Researcher: The target is a DUF6922 domain-containing protein from Treponema, possibly a single domain of it. What is the site like?

Modeller: It combines aromatic and aliphatic side chains on helices with the N-terminus and nearby loops, and includes some charged residues. All the structures and binding outcomes we discuss are computed, not measured.

Researcher: The binder is a nanobody, numbered sequentially along its chain.

Target: MFFADYETHKKEQISQSILWEYDTKAPDWDWNIMSKIVVARVLEYGRPEDYYAMFQLYGGFERVKNIVVQIPHLSPKELNWSCLLFDLKKEDFLCCKRTLSRKLHLNC

Starting nanobody: QLQLVESGGGLVQAGGSMRLSCAASGSFRFSVDGWHRQAPGKQRELVAAIFLETTLYDDSVKGRFTISRDNTKNTVYLQMNSLKVEDTAVYYCARLEWDRGLNFYWGQGTQVTVSS

Backbone model:
Amino acid sequence: MFFADYETHKKEQISQSILWEYDTKAPDWDWNIMSKIVVARVLEYGRPEDYYAMFQLYGGFERVKNIVVQIPHLSPKELNWSCLLFDLKKEDFLCCKRTLSRKLHLNC
Amino acid sequence: QLQLVESGGGLVQAGGSMRLSCAASGSFRFSVDGWHRQAPGKQRELVAAIFLETTLYDDSVKGRFTISRDNTKNTVYLQMNSLKVEDTAVYYCARLEWDRGLNFYWGQGTQVTVSS
């Protein structure tokens, strides 16, 4: 399991650079409400430190896995990577269950 | 443009061993590397993957196959031991890289045939 040692990586923080349009220090920012956006950005742009921070922040693999399957849009590449990382099938993802046309299949 | 080139496939008797290599062009990048296989009439399936110091294996190959990476040669290996007829497939190496998003690359494939 990739990043299985995340509990020993307590100093890592989500890089502001992958959340460039958000002020994560604002009083109205809520890491839990924004969890789908944060997780999607880590999957898209994250370095190892961002993954460690993500697993610490959201309480481990199973909890992050539950967030991932609810992300409304993942590219085909992000979807394939998420399946590998979390041992999932494409049909486990909400975005794949919402496919309305063959074109939407390519985007999830 | 990244290119992945597999080598080392061929014919081997059941119970034998074989080592596949996947050379990537260019310099080392931060990546997930893996091997997939596709048997006739079946979907392409993950066999093994490596990221940093962590490896993953399909249950059907655990204890028999070993994935490794040499970063100085930008090359990924699959050591296959105790081969079974069921391991007969075209083996593809694959790489996921982060370069303004995820980029997924496939090799052209190498045939592995295990005879009884």

How does the CDR2 mutation A49L fare?

Modeller: It is predicted to bind about as well as the start, which remains the current lead. Alanine rests against target L84. Leucine offers more hydrophobic surface, but this variant has no reliable pose, so its contacts are unknown.

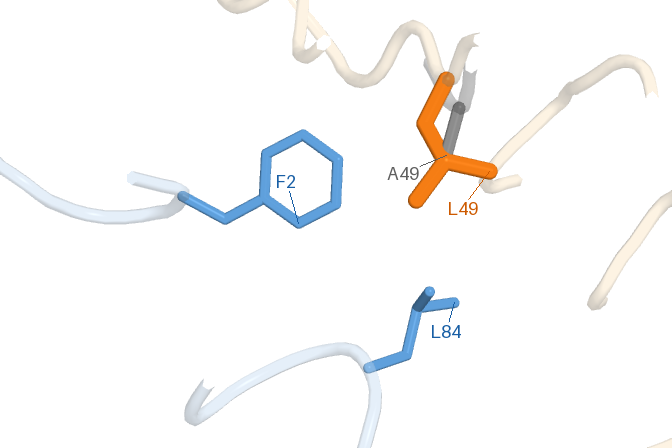
A49L beside target F2 and L84, with the old side chain gray, the new one orange and target residues blue. The close-ups each come from a single predicted structure, whose polar contacts are dashed; the text goes by what most predictions agree on, which may be fewer bonds.

Researcher: And A49G, at the same position?

Modeller: That is expected to hurt. Glycine removes the methyl group that meets target L84 and makes the backbone more flexible. Either could matter, though the variant cannot be placed with confidence.

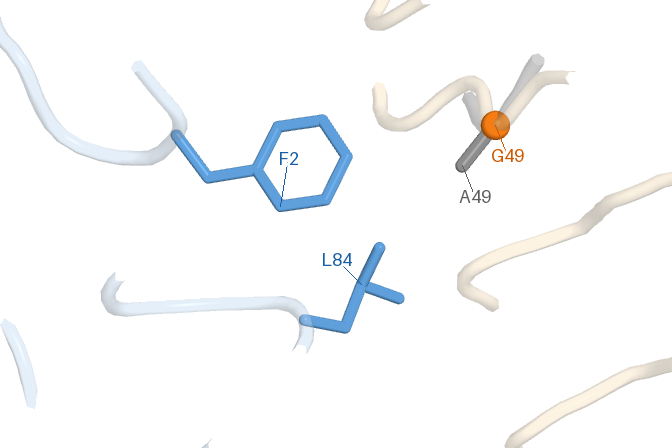
A49G with target F2 and L84.

Researcher: What about L56K, further along CDR2?

Modeller: It is predicted to boost binding and becomes the current lead. Leucine lies against target M1 and F2. Lysine keeps the F2 contact, hydrogen bonds to the backbone of target L84 and L85, and forms a salt bridge with target D87. Its hydrocarbon stem suits the aromatic ring, while its charged tip suits the carbonyls exposed at a helix end. These gains apparently outweigh losing the M1 contact and the one between binder framework residue L46 and target L84.

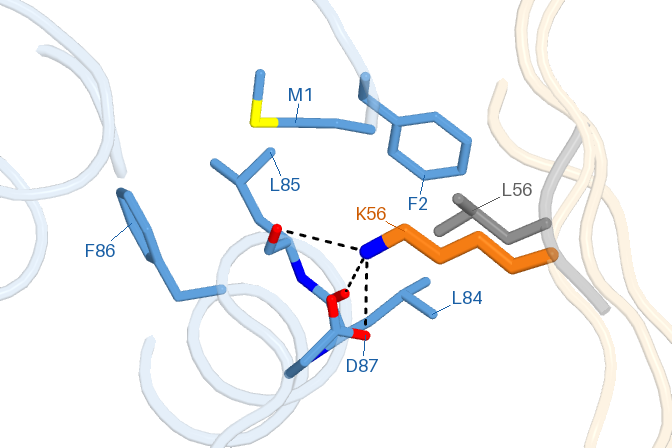
L56K with target M1, F2, L84, L85 and D87.

Researcher: In CDR3, what does L102D do?

Modeller: It is expected to reduce affinity sharply. Binder L102 nestles against target K77 and W81, and its backbone hydrogen bonds to K77. Aspartate might seem a partner for that lysine, but it probably cannot replace leucine's nonpolar packing. No dependable pose is available to check this.

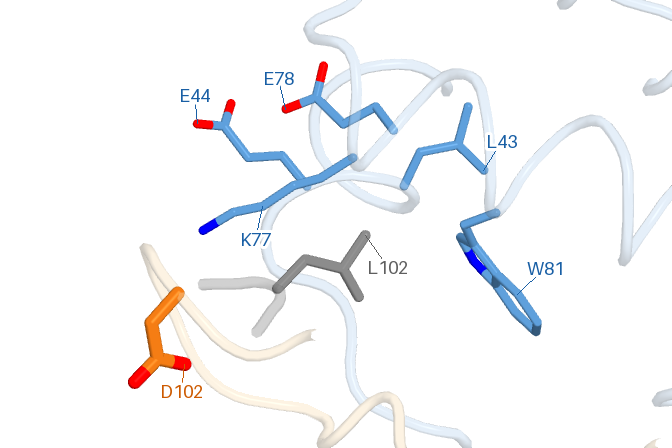
L102D laid onto the earlier design's pose, with target K77, E78 and W81.

Researcher: How does K56R compare with the current lead?

Modeller: The calculation disfavors it. Arginine keeps the positive charge, but its broad, flat tip may fit poorly where lysine meets the target backbone and D87. Its placement is uncertain, although the outcome suggests that charge alone is insufficient.

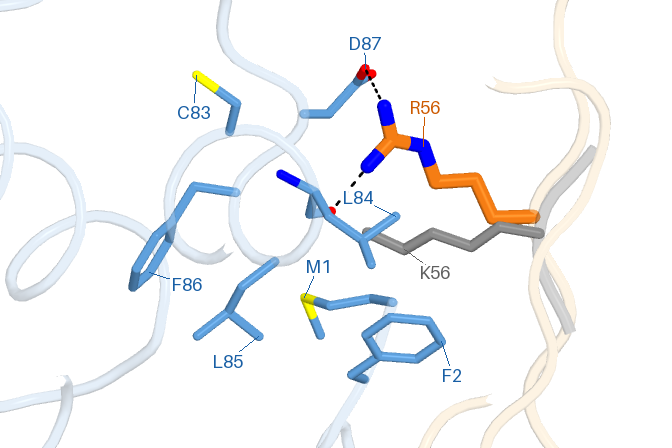
K56R with target F2, L84, L85 and D87.

Researcher: What happens with T54I in CDR2?

Modeller: This variant is predicted to bind worse. Threonine sits against target M1 and F2. Isoleucine keeps the branching next to the backbone but replaces the hydroxyl with a larger nonpolar group. That rigid bulk may be awkward here, though there is no trustworthy pose to show it.

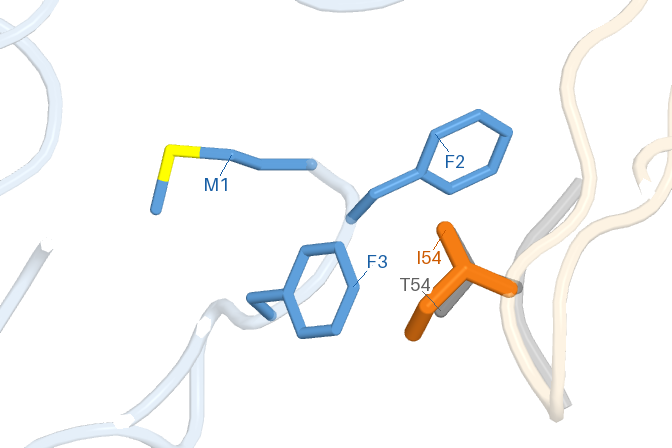
T54I with target M1, F2 and F3.

Researcher: Back in CDR3, what about L102P?

Modeller: It is predicted to diminish binding. Proline has less reach toward target K77 and W81, and its ring restricts the backbone, possibly disturbing the hydrogen bond to K77. The bound geometry is unresolved, but both mutations here point to a preference for leucine's shape and nonpolar surface.

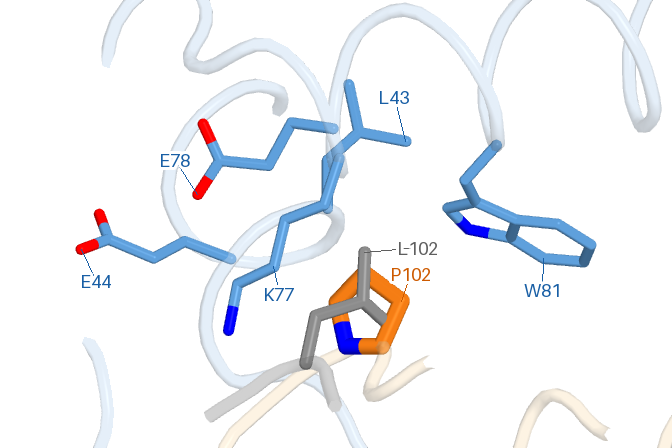
L102P with target K77, E78 and W81.

Researcher: And T54M?

Modeller: Predicted binding is essentially unchanged, so threonine stays. Methionine contacts target F2 and F3 in place of M1 and F2. Elsewhere, binder F51 reaches target W81, binder L52 meets target P48, and binder W98 hydrogen bonds to the backbone of target E44. A flexible chain may be easier to accommodate than isoleucine, but the added contacts bring no clear advantage.

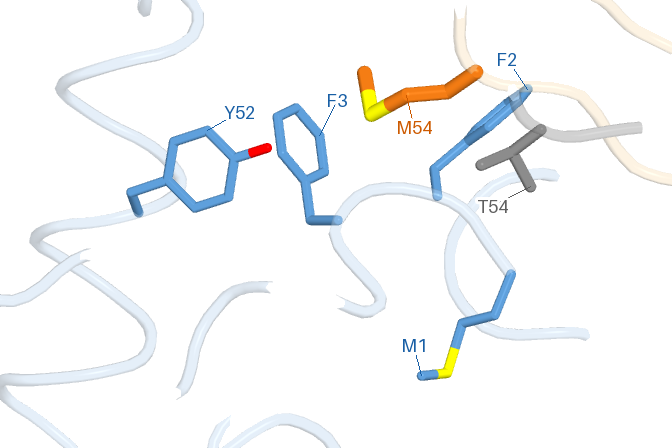
T54M with target M1, F2, F3 and Y52.

Researcher: What comes of L96I in CDR3?

Modeller: It is expected to enhance affinity greatly, and joins L56K in the current lead. Both isomers touch target W81. The difference appears at binder W98, which gains packing against target F3, R47 and P48. Moving the branch closer to the backbone plausibly shapes CDR3 so that this tryptophan settles more fully into the site.

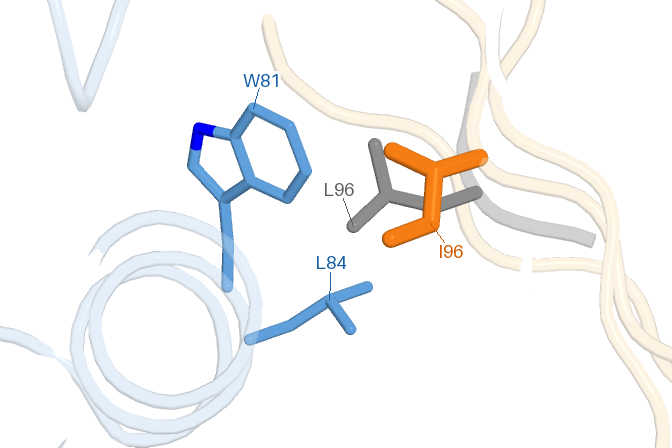
L96I with target W81 and L84.

Researcher: On that background, how does K56E do?

Modeller: It is strongly disfavored by the calculation. Glutamate still touches target F2 and finds a hydrogen bond to the backbone of target M1. However, lysine's bonds to target L84, L85 and D87 disappear, and binder W98 loses target F3. A negative tip cannot donate hydrogen bonds to carbonyls and is likely repelled by D87.

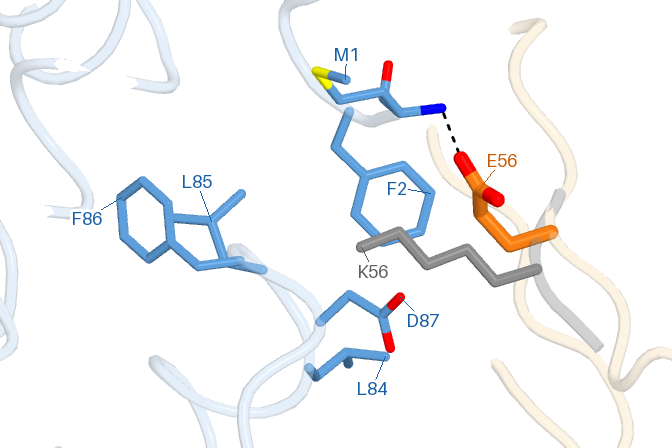
K56E with target M1, F2, L84, L85 and D87.

Researcher: What does F30D do in CDR1?

Modeller: This variant is predicted to bind far better and becomes the current lead, carrying L56K and L96I along. Although binder F30 touches target P48 in the starting design, it has no persistent target contact by this stage, and neither does aspartate. The contacts therefore don't explain the gain. An effect on loop conformation or overall charge is possible, but speculative.

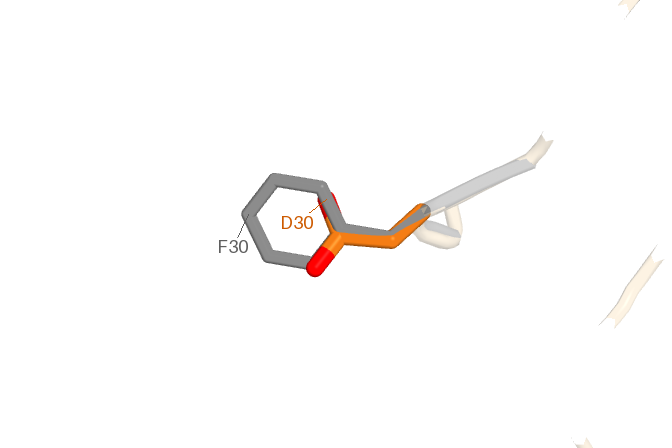
F30D, with no target residue close enough to be drawn.

Researcher: How about F51N in CDR2?

Modeller: That is expected to hurt badly. Binder F51 forms an aromatic cluster with target F2 and F3. The smaller, polar asparagine reaches only F2, and binder K56 also loses its hydrogen bond to the backbone of target L85. The ring seems both to cover the target's N-terminal patch and to support neighboring interactions.

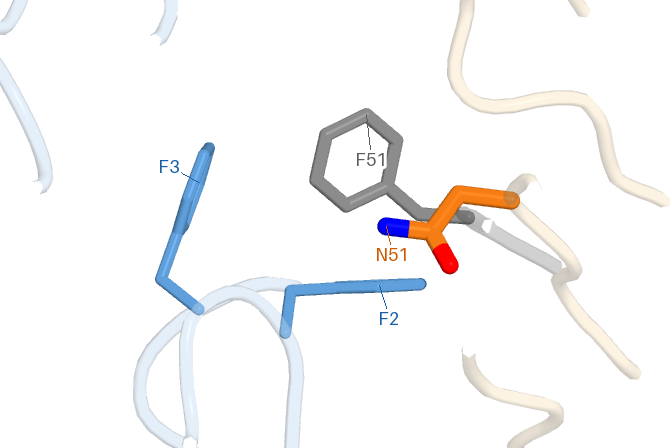
F51N with target F2 and F3.

Researcher: What is the prediction for I96P?

Modeller: It is predicted to bind much worse. Proline only grazes target W81, where isoleucine makes solid contact. Binder W98 loses target F3, and binder F104 shifts from target K77 to W81, suggesting a rearranged CDR3. Binder D99 gains a salt bridge with target R47 and binder A49 meets target F2, but these evidently fail to compensate.

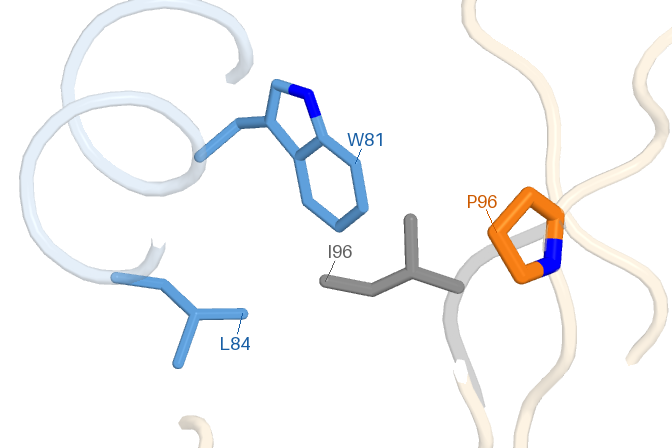
I96P with target W81 and L84.

Researcher: And L52G in CDR2?

Modeller: The calculation neither favors nor disfavors it, and the current lead stays. Leucine only brushes target Y52, and glycine has no lasting contact. There seems to be little at the interface for this side chain to lose.

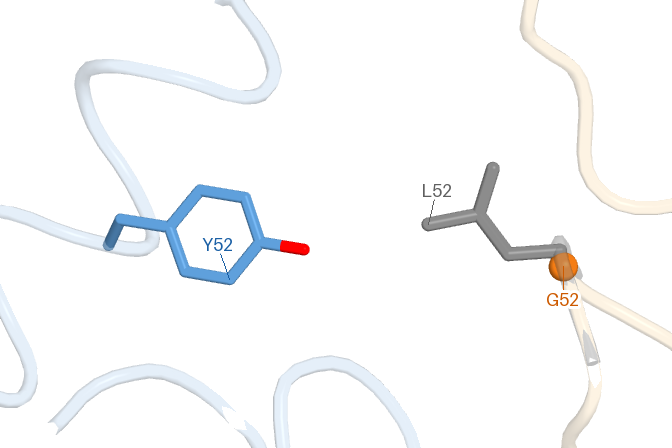
L52G with target Y52.

Researcher: Returning to binder position 49, what about A49E?

Modeller: It is expected to reduce affinity substantially. Glutamate touches target L84 just as alanine does, so the contacts alone don't account for it. A likely cost is burying a charge beside a hydrophobic side chain, which would fit the earlier tolerance of uncharged leucine.

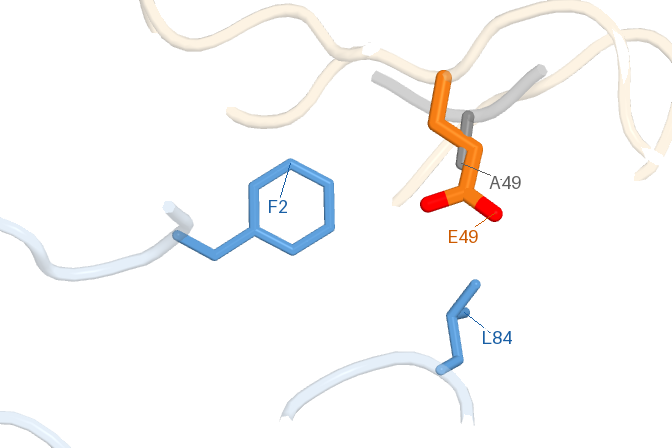
A49E with target F2 and L84.

Researcher: How does W98E fare in CDR3?

Modeller: This mutation is predicted to diminish binding severely. In the current lead, the tryptophan spans target F3, R47, P48, Y51 and W81, and its backbone hydrogen bonds to R47. Glutamate could in principle pair with that arginine, but is unlikely to replace so broad a ring surface. The variant has no convincing pose.

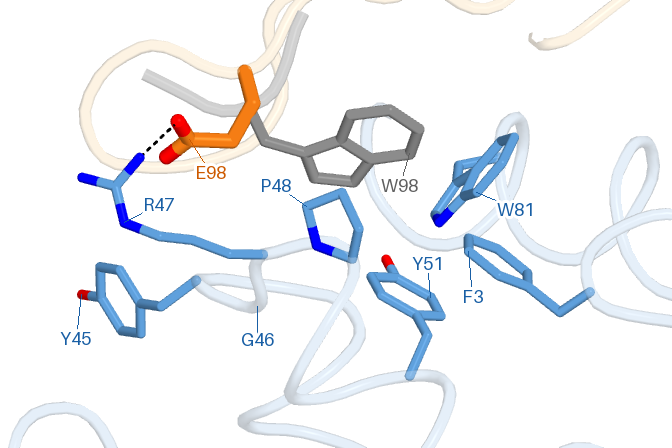
W98E with target F3, R47, P48, Y51 and W81.

Researcher: What does K56E do now that the current lead includes F30D?

Modeller: It is predicted to bind worse here too, though the drop is less severe. Glutamate again keeps target F2 and trades the bonds to target L84, L85 and D87 for one to the M1 backbone. New contacts from binder A49 to target F2 and from binder F51 to target P48 may soften the loss.

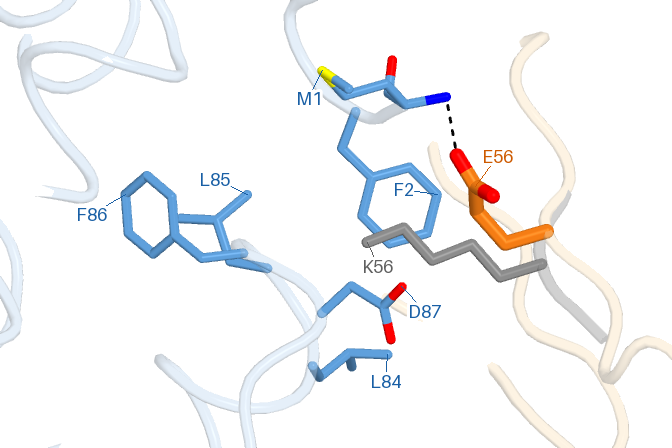
K56E in the F30D background, with target M1, F2, L84, L85 and D87.

Researcher: And K56H?

Modeller: Histidine is disfavored by the calculation. It leans on target L84 but gives up the F2 contact, the backbone hydrogen bonds and the salt bridge to target D87. Being shorter and mostly uncharged at neutral pH, it probably lacks both the reach and the charge that lysine supplies.

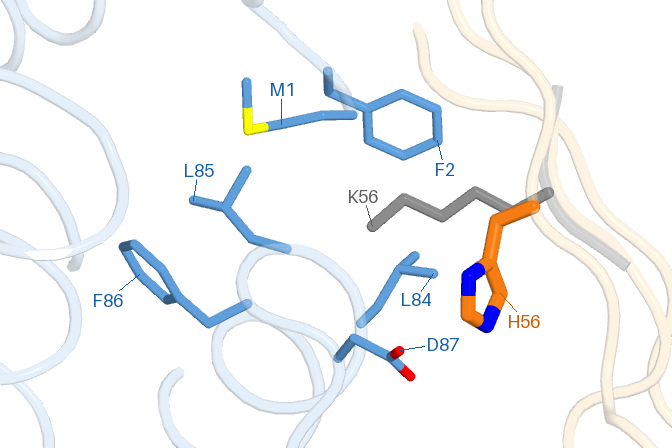
K56H with target F2, L84, L85 and D87.

Researcher: What happens with F51G?

Modeller: It is expected to hurt a great deal. Glycine scarcely reaches target F2 and loses F3, as does binder W98. Binder L52 now contacts both target phenylalanines, apparently without replacing the missing ring, while binder E53 comes near target D5, where like charges may repel. As with asparagine, the likeliest cause is a broken aromatic cluster.

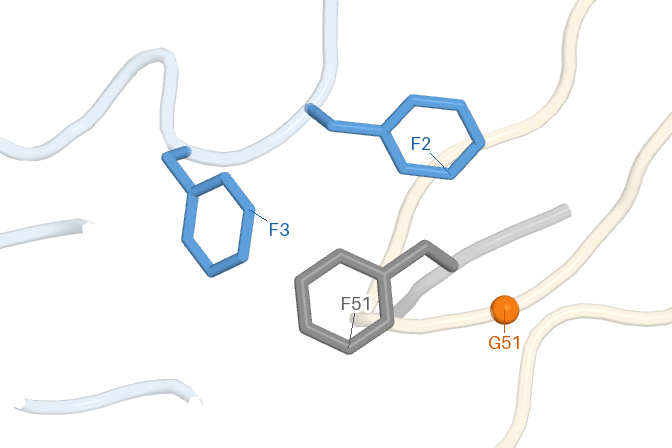
F51G with target F2 and F3.

Researcher: Which variant ranks highest overall?

Modeller: The one combining F30D, L56K and L96I. It is predicted to bind far better than the start, and its interface is modelled with confidence.

Its sequence is: QLQLVESGGGLVQAGGSMRLSCAASGSFRDSVDGWHRQAPGKQRELVAAIFLETTKYDDSVKGRFTISRDNTKNTVYLQMNSLKVEDTAVYYCARIEWDRGLNFYWGQGTQVTVSS

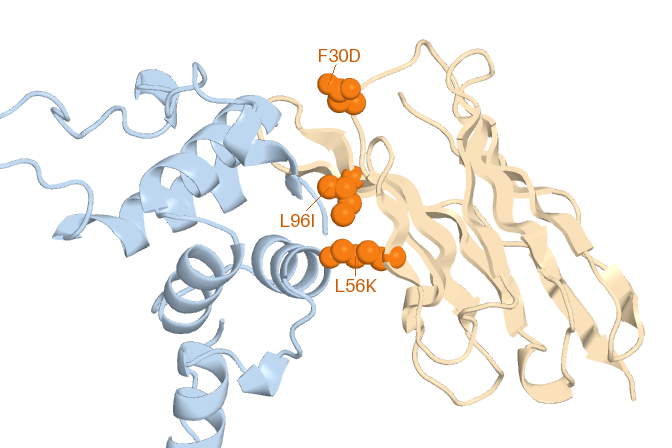
The final complex, with the target pale blue, the binder pale orange and the side chains of F30D, L56K and L96I as orange spheres.

Researcher: So what does this target want from a binder?

Modeller: The predictions favor hydrophobic coverage of target F2, F3 and W81. Binder F51 and W98 provide the large aromatic surfaces, with V32 and L102 packing alongside. Isoleucine is preferred at binder position 96, probably because of how it positions W98. At binder position 56, lysine is favored over leucine, arginine, histidine and glutamate, bonding to target D87 and the backbone of target L84 and L85.

Elsewhere on the binder, position 49 accepts alanine or leucine, position 54 accepts threonine or methionine, and position 52 can do without its side chain. Aspartate is strongly favored over phenylalanine at position 30, for reasons the contacts don't reveal. The predictions argue against acidic residues at binder positions 49, 56, 98 and 102, proline at 96 or 102, glycine at 49, isoleucine at 54, and small replacements for the ring at 51.